Client: What surface does this antibody Fv cover on its target, a LuxR family transcriptional regulator?

Target: MSPRQAECLFWVQQGKSSRDIGTILGVSHRIIERHVFRACAKLGVRTRLQAVLRARSLGLIADPPGRNGTGRVS

Starting Fv: VH: QVKLQQSGAEFVKAGASVKLSCKTSGYTFTDVFFHWVKQSPGQGLEWIGEIDLDDGEANYNQKFKGKATLTVDKSSSTAYMHLNSLTSEDSAVYYCTSLAGFYESWGQGTTVTVSS VL: DIELTQSPLSLPVSLGDQASISCTSSQSVVGSRGDNYLHWYLQKPGQSPKLLIYTASDRASGVPDRFSGSGSGTDFTLKISRVEAADLGIYFCSQDLGDPITFGGGTKLEIK

The predicted pose of the binder on its target:
């Protein structure tokens, strides 16, 4: 998985749309959707949510910011 | 302004191979894919595959696996497509394109003619 | 594969008319956040395709506002409000949500 694909999934897990990610990264959201699609294919999953979950379980992306606080992070 | 300049027409015999090129200019191509599209009169437009210019990783339409190989030379900003074991069915115009939304570019096309 | 079916295959018009071209996909082209990854191209004779509309309704650079795209899910329409001679050629729809990327069979816009 490329660094850009990991970065896209990081923002996906924070609920960002491909349009939002495109704005953040300064590229067309068509390109973002292709990166997410390629990430799904490489991870062997069909949805962007599944890709986030697989990538987190494999340590390819970090947990989202703001998961600090009590000891109960689901 | 982004331009995609493709290599010239190819006239080759059946069974031979050909390597087509697509050079970008006037734009930084990081974070984009270069796509290759085949156009033949009887089949319209067919997507062959894409290559990520940053890491050189390619993704292919299943129909073209084994036929086409995509590579990139990042230092020269050039994408390549190698077509092997040519037949008359490979005679077509081949385009490279960015499929980049607002500022999308297409090369001028390369005509490949395969003689038996 | 996501198949794209265009209608009509040929659309004769007079200059200044409105034109309407349909594209129907065999599967949804809606991304996870509701964007429709359905695009429209014009190819003039001897030229490469040129992007007109991306994501169903967004105009590409330099495309005049007499071109408009609409639709969602599987049913999409391209409208040209006042056809000019420069608009004549073959229109293709395309989707890049799925793998492989696919194109419609084309609609030829031509003078009556």
């Amino acid at each position: 998985m490329s660094p850009r694909q990991a970065e896209c999934l990081f923002w996906v897990q924070q609920g960002k749309s491909s349009r939002d990610i495109g704005t953040i990264l300064g590229v067309s959201h068509r390109i973002i959707e292709r990166h997410v699609f390629r990430a799904c294919a490489k991870l062997g999953v069909r949805t962007r949510l599944q890709a986030v979950l697989r990538a987190r379980s494999l340590g390819l992306i970090a947990d989202p910011p703001g998961r600090n606080g009590t000891g109960r992070v689901s | 302004q982004v331009k995609l300049q493709q290599s010239g027409a190819e006239f080759v015999k059946a069974g031979a191979s050909v390597k087509l090129s697509c050079k970008t200019s006037g734009y930084t191509f990081t974070d984009v894919f270069f796509h290759w599209v085949k156009q033949s009169p009887g089949q319209g437009l067919e997507w062959i595959g894409e290559i990520d210019l940053d890491d050189g990783e390619a993704n292919y339409n299943q129909k073209f696996k084994g036929k086409a190989t995509l590579t990139v030379d990042k230092s020269s900003s050039t994408a390549y497509m190698h077509l092997n074991s040519l037949t008359s069915e490979d005679s077509a115009v081949y385009y490279c394109t960015s499929l980049a939304g607002f500022y999308e570019s297409w090369g001028q096309g390369t005509t490949v003619t395969v003689s038996s | 594969d996501i198949e794209l079916t265009q209608s009509p295959l040929s659309l004769p018009v007079s200059l200044g008319d409105q034109a309407s071209i349909s594209c129907t996909s065999s599967q949804s082209v809606v991304g996870s956040r509701g964007d429709n990854y359905l695009h429209w191209y014009l190819q003039k004779p001897g030229q490469s395709p040129k992007l007109l509309i991306y994501t169903a309704s967004d105009r590409a650079s330099g495309v005049p506002d007499r071109f408009s795209g609409s639709g969602s899910g599987t049913d999409f329409t391209l409208k040209i409000s006042r056809v000019e001679a420069a608009d004549l050629g073959i229109y293709f729809c395309s989707q890049d949500l799925g793998d492989p990327i696919t194109f419609g069979g084309g609609t030829k816009l031509e003078i009556k």

Consultant: A largely helical, positively charged face that includes Arg19, Arg30, Arg34 and Arg38. Binder residues carry HC or LC for heavy or light chain, numbered sequentially along each; unprefixed residues are the target's. Every structure and outcome here is computed, not measured.

Client: What happens with HC Asp31→Ser, HC Glu104→Thr, LC Asp58→Ile and LC Asp96→Leu together?

Consultant: Predicted affinity is lower, and the mutant has no reliable pose. The original acids form salt bridges with Arg4 (HC Asp31), Arg19 (LC Asp58) and Arg30 (the other two). Losing so much complementary charge probably hurts, though no substitution can be singled out.

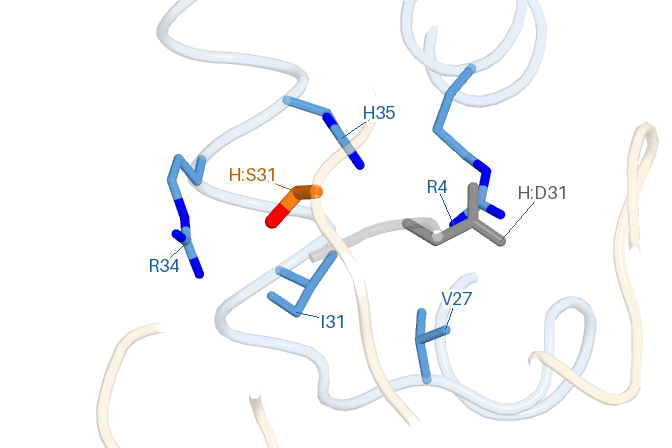
HC Asp31→Ser near Arg4, Val27 and His35, with the old side chain gray, the new orange and target residues blue. In every panel, a dashed line is a polar contact in that particular model; the discussion ignores those that don't recur across predictions.

Client: And HC Phe33→Ile alone?

Consultant: That lowers predicted affinity and leaves the pose uncertain. This CDR-H1 ring lies against His35 and Arg38, whose flat groups plausibly suit an aromatic partner better than a branched one.

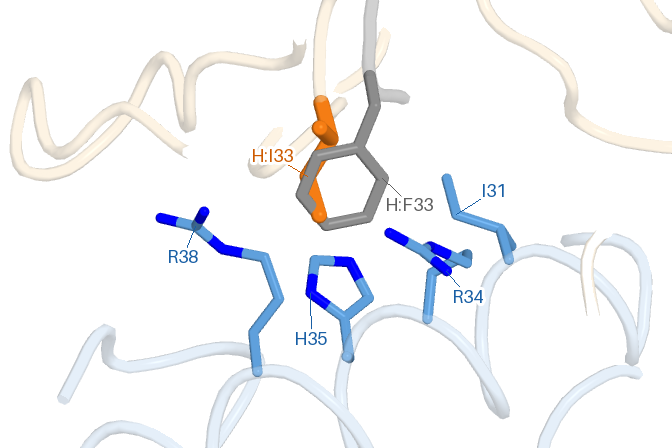
HC Phe33→Ile beside Ile31, Arg34, His35 and Arg38.

Client: What about LC Tyr37→Trp, in CDR-L1?

Consultant: Predicted affinity is about the same. Tryptophan keeps the packing against His29, Arg30 and Glu33 but loses tyrosine's hydrogen bonds to His29 and Glu33, suggesting those bonds are dispensable.

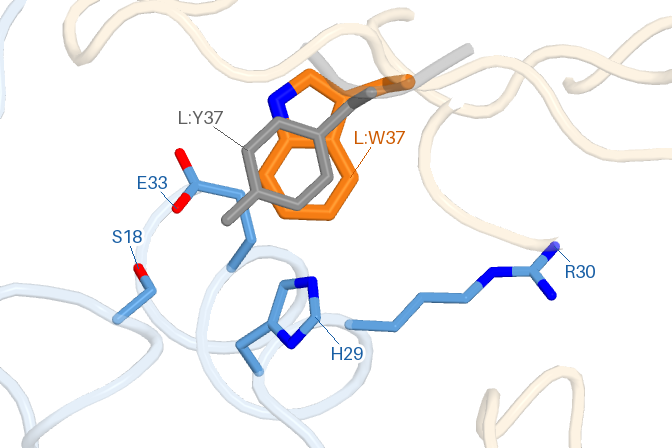
LC Tyr37→Trp beside His29, Arg30 and Glu33.

Client: Suppose we combine HC Val32→Ile, HC Phe33→Lys, HC Gly101→Gln and LC Asp58→Gln?

Consultant: Predicted affinity drops, with no dependable pose. HC Val32 originally touches Ile31, while HC Gly101 grazes Ser28. The mutant removes the acid pairing with Arg19 and swaps the ring by Arg38 for a positive charge; either could contribute.

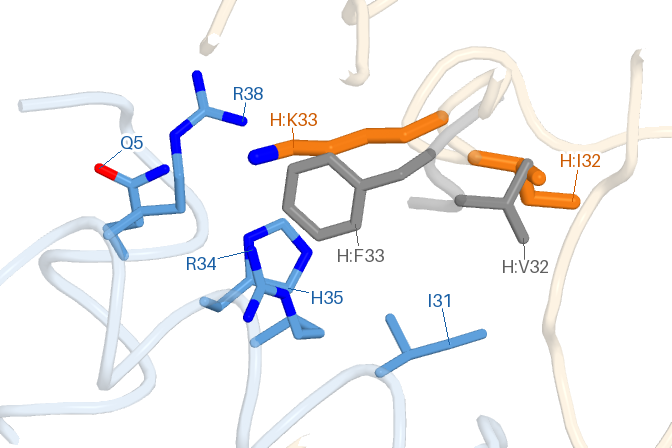
HC Phe33→Lys and HC Val32→Ile, overlaid on the parent's pose near Ile31, His35 and Arg38.

Client: How does LC Tyr37→Asn fare?

Consultant: Predicted affinity barely moves. The shorter asparagine makes no lasting target contact, while LC Tyr54 now rests against His29, perhaps compensating.

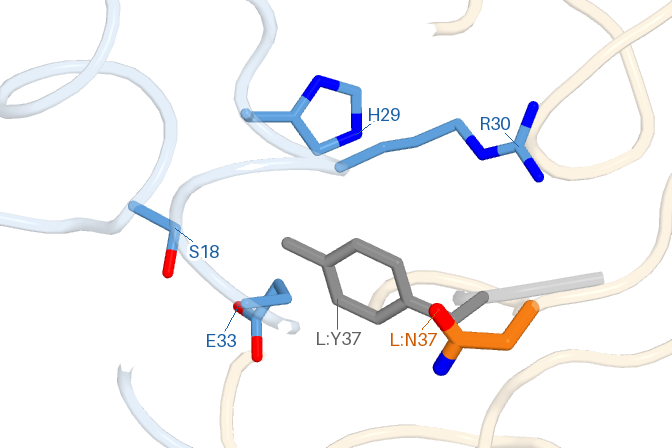
LC Tyr37→Asn near His29, Arg30 and Glu33.

Client: And LC Tyr37→Asp?

Consultant: There is little change in predicted affinity, although aspartate loses the ring's contacts and sits near the like-charged Glu33. All three substitutions here gain a salt bridge from HC Asp55 to Lys42 and lose LC Ser32's contact with Arg48. The position appears tolerant, and the parent sequence keeps tyrosine.

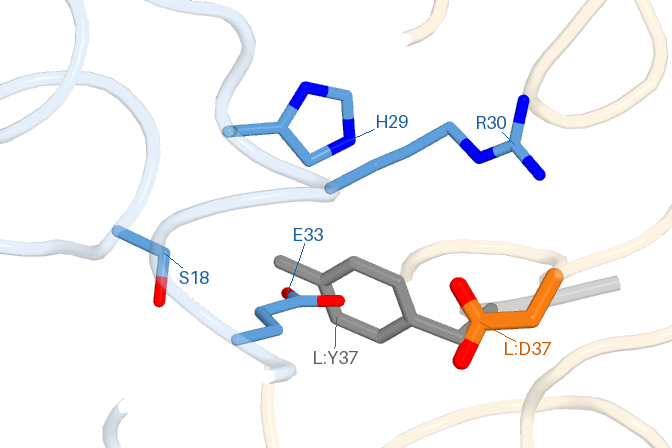
LC Tyr37→Asp near His29, Arg30 and Glu33.

Client: What of HC Glu57→Pro, HC Gly101→Asn, LC Asp35→Val and LC Thr55→Gly?

Consultant: This mutant has lower predicted affinity and no trustworthy pose. It removes the acids that pair HC Glu57 with Lys42 and LC Asp35 with Arg19, a plausible cost. The other two positions originally only brush the target.

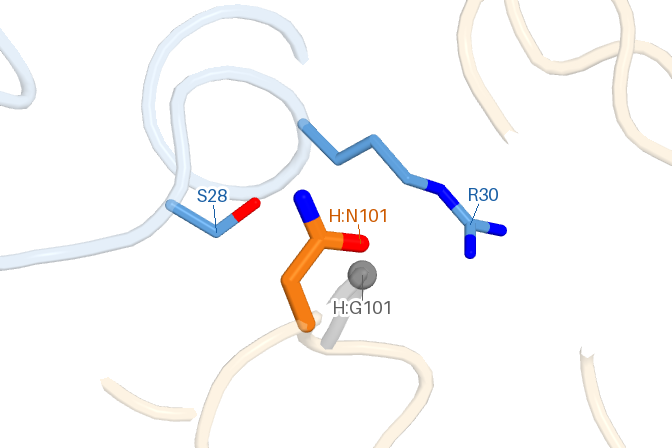
HC Gly101→Asn, overlaid on the parent's pose near Ser28 and Arg30.

Client: Take HC Glu50→Tyr, HC Asp52→Thr, HC Asn59→Trp and LC Gly98→Gln.

Consultant: Predicted affinity holds roughly level. HC Tyr50 trades salt bridges with Arg34 and Arg38 for packing on both and a hydrogen bond to Arg38. HC Trp59 covers Arg38 and Ala41, HC Thr52 skims Arg38, and LC Gln98 loses glycine's backbone bond to Arg34. Aromatic packing, plus new salt bridges from HC Asp55, may offset the losses. The parent sequence stays.

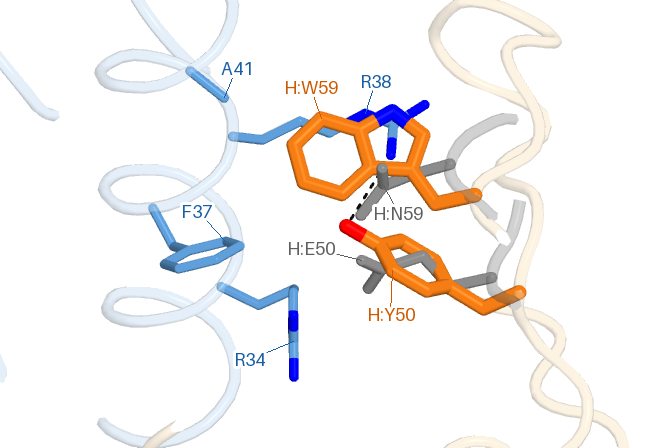
HC Glu50→Tyr and HC Asn59→Trp beside Arg34, Arg38 and Ala41.

Client: What does LC Arg33→Asp do?

Consultant: It raises predicted affinity and enters the parent sequence. The CDR-L1 arginine bonds to the Gly15 backbone and touches Ser17; aspartate instead lies against Ser18, while LC Asp35 gains a hydrogen bond to His29. Reversing the charge probably suits this basic surface, despite the target's Glu33 nearby.

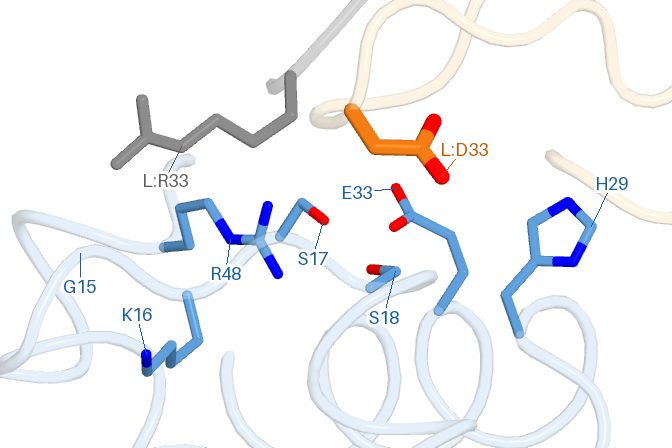
LC Arg33→Asp near Gly15, Ser17, Ser18, Glu33 and Arg48.

Client: Then HC Gly101→Ser, LC Asp35→Phe, LC Gly98→Gln and LC Asp99→Leu?

Consultant: Predicted affinity is far lower, and no convincing pose emerges. In the parent sequence, LC Asp35 pairs with Arg19, LC Asp99 with Arg38, and the LC Gly98 backbone bonds to Arg34. Replacing both acids with hydrophobic groups may be costly, but the effects cannot be separated.

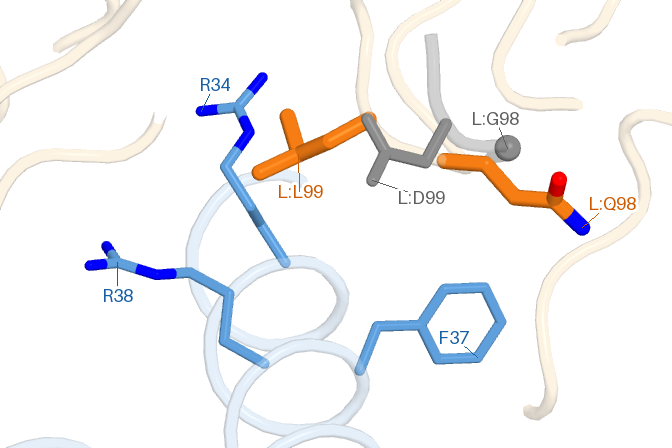
LC Asp99→Leu and LC Gly98→Gln near Arg34, Phe37 and Arg38.

Client: How about LC Ile101→Gly, in CDR-L3?

Consultant: Predicted affinity is much higher, so the parent sequence takes the glycine. Isoleucine presses against Arg34, whereas glycine has no persistent contact. Elsewhere HC Asp31 gains contacts with Val27 and His35, and HC Phe33 with Ile31, while some others disappear. Removing bulk may let the Fv settle better, though the contacts do not fully explain so large a gain.

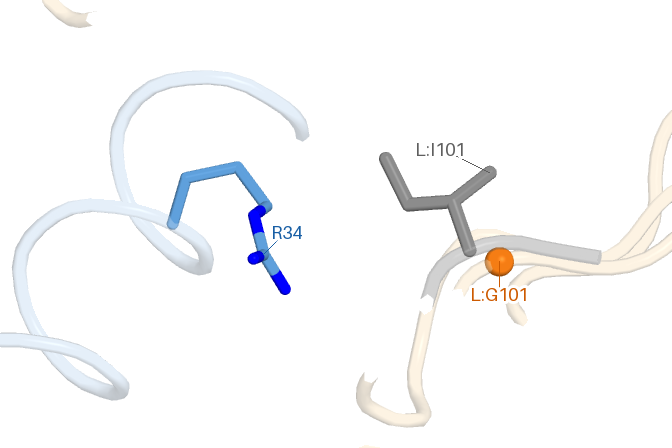
LC Ile101→Gly beside Arg34.

Client: And LC Asp99→Asn?

Consultant: Predicted affinity is essentially unchanged, and the parent sequence stands. Both side chains rest on Phe37, a contact that apparently needs no charge.

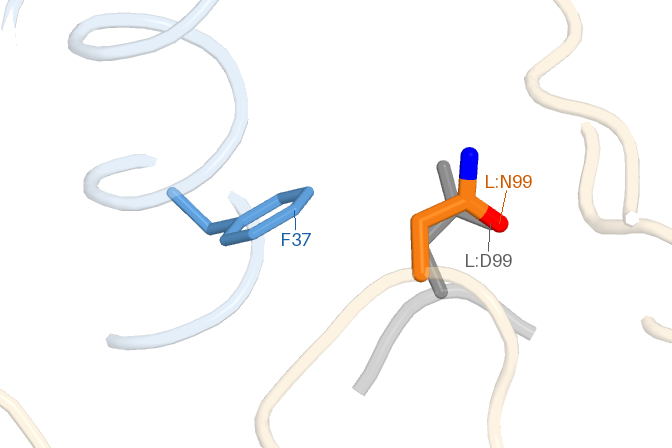
LC Asp99→Asn beside Phe37.

Client: What if LC Asp99→Asn comes with HC Asp52→Tyr, HC Phe102→Lys and LC Gly31→Ser?

Consultant: Predicted affinity is higher, and all four join the parent sequence. HC Tyr52 packs against His35, which aspartate only grazes. HC Lys102 gives up most of phenylalanine's contact with Gly26, Val27 and Ser28. LC Ser31 still just skims Glu33, and LC Asn99 stays on Phe37. Meanwhile LC Asp33 gains hydrogen bonds to Ser18. The asparagine is neutral alone, but credit cannot be assigned within the group.

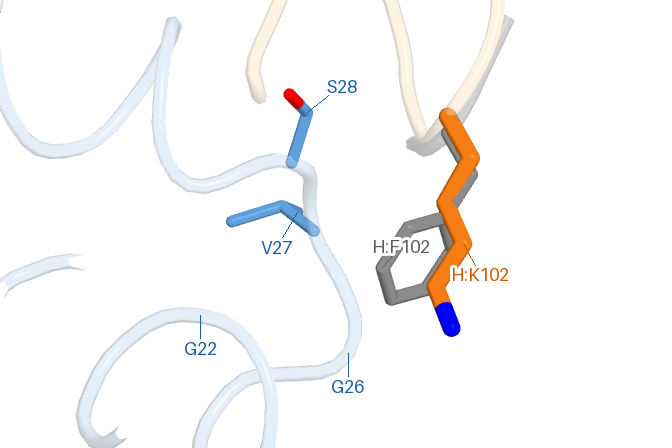
HC Phe102→Lys near Gly26, Val27 and Ser28.

Client: What comes of LC Asp35→Pro?

Consultant: Lower predicted affinity. Proline still touches Arg19 but cannot form the salt bridge, and LC Thr55 loses its hydrogen bond to His29. Charge probably matters here, consistent with the valine and phenylalanine mutants, though proline may also constrain the loop.

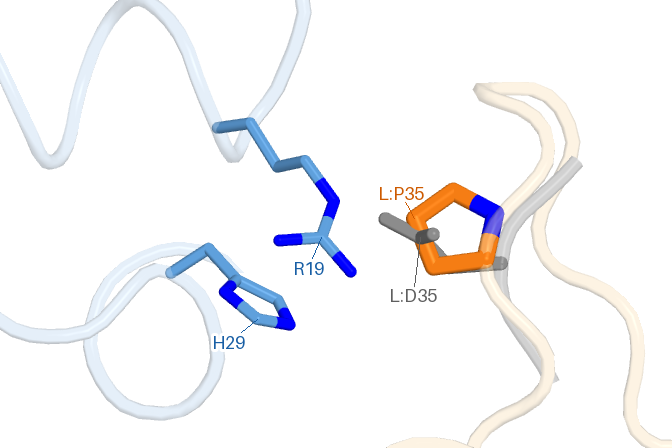
LC Asp35→Pro near Arg19 and His29.

Client: Consider HC Val32→Tyr, HC Lys102→Phe, HC Tyr103→His and LC Asn99→Asp.

Consultant: Predicted affinity falls sharply, and the Fv docks differently. HC Phe102 lies against Phe37, Cys40 and Arg48, away from lysine's place by Ser28. HC Tyr32 and HC His103 make only glancing contacts, and LC Asp99 leaves Phe37. Two substitutions restore residues compatible with the earlier pose, so the other two are suspects, without proof.

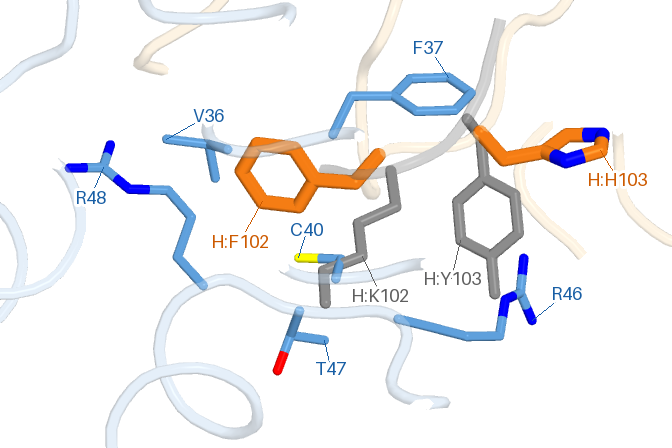
HC Lys102→Phe and HC Tyr103→His near Phe37, Cys40 and Arg46, with the old binder overlaid on the new pose.

Client: And HC Asp55→Thr, HC Leu99→Ile, HC Lys102→His and LC Ser31→Glu?

Consultant: The mutant's predicted affinity is much lower, also in a changed pose. HC Leu99 sits on Arg30 and Ile31, whereas isoleucine ends up on Arg34 and Phe37. HC His102 reaches Cys40, Ala41 and Arg46, LC Glu31 meets Ile31, and HC Thr55 brushes Arg19. These contacts describe the move without revealing its cause.

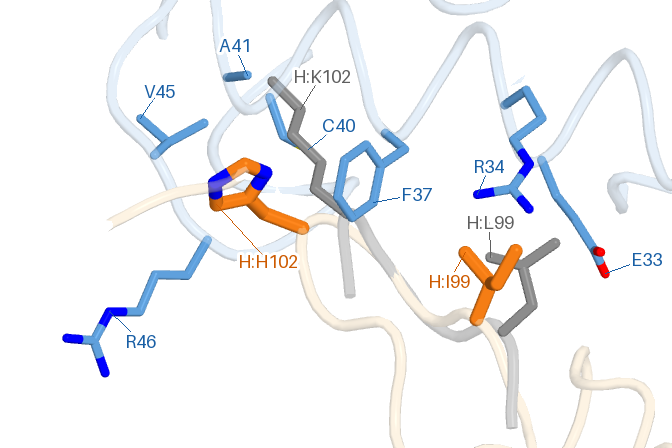
HC Lys102→His and HC Leu99→Ile near Arg34, Phe37 and Cys40, with the old binder overlaid on the new pose.

Client: What about HC Ile51→Val, HC Gly101→Phe, LC Asp33→Met and LC Thr55→Tyr?

Consultant: Predicted affinity drops steeply. LC Met33 touches Arg48 but loses aspartate's salt bridge to it and hydrogen bonds to Ser18. LC Tyr55 packs on His29 and Glu33 without threonine's hydrogen bond to His29. HC Phe101 keeps the backbone bond to Ser28, and HC Val51 loses only a faint touch on Arg38. The missing polar bonds are a plausible cause, though none is isolated.

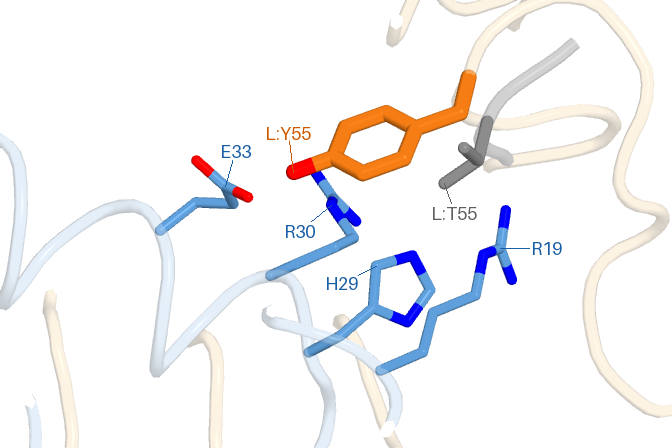
LC Thr55→Tyr near Arg19, His29, Arg30 and Glu33.

Client: Which design is best overall?

Consultant: The parent sequence carrying HC Asp52→Tyr, HC Phe102→Lys, LC Gly31→Ser, LC Arg33→Asp, LC Asp99→Asn and LC Ile101→Gly. Its predicted affinity is far higher than the starting Fv's, and its interface is confidently modelled.

Final Fv: VH: QVKLQQSGAEFVKAGASVKLSCKTSGYTFTDVFFHWVKQSPGQGLEWIGEIYLDDGEANYNQKFKGKATLTVDKSSSTAYMHLNSLTSEDSAVYYCTSLAGKYESWGQGTTVTVSS VL: DIELTQSPLSLPVSLGDQASISCTSSQSVVSSDGDNYLHWYLQKPGQSPKLLIYTASDRASGVPDRFSGSGSGTDFTLKISRVEAADLGIYFCSQDLGNPGTFGGGTKLEIK

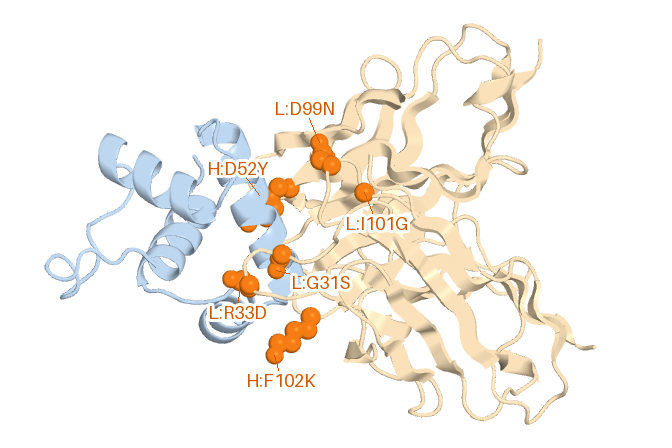
The final complex, with the target pale blue, the binder pale orange and side chains differing from the start as orange spheres.

Client: So what does this target want?

Consultant: The predictions favor acids facing its basic residues. Single substitutions support LC Asp35, by Arg19, and LC Asp33, by Ser18 and Arg48. The modelled interface also pairs HC Asp31 with Arg4, HC Glu57 with Lys42, LC Asp58 with Arg19, and HC Glu104 and LC Asp96 with Arg30. HC Glu50 bridges Arg34 and Arg38, though one mutant tolerates tyrosine there.

They also favor an aromatic ring at HC 33 against His35 and Arg38, and glycine rather than isoleucine at LC 101. HC Tyr52 on His35 and HC Leu99 on Arg30 and Ile31 add packing, with less certain individual value. LC 37 appears permissive, and LC 99 accepts acid or amide. Avoid stripping several acids at once, arginine at LC 33 and proline at LC 35, and be wary of combined changes around CDR-H3, which can accompany a shifted pose.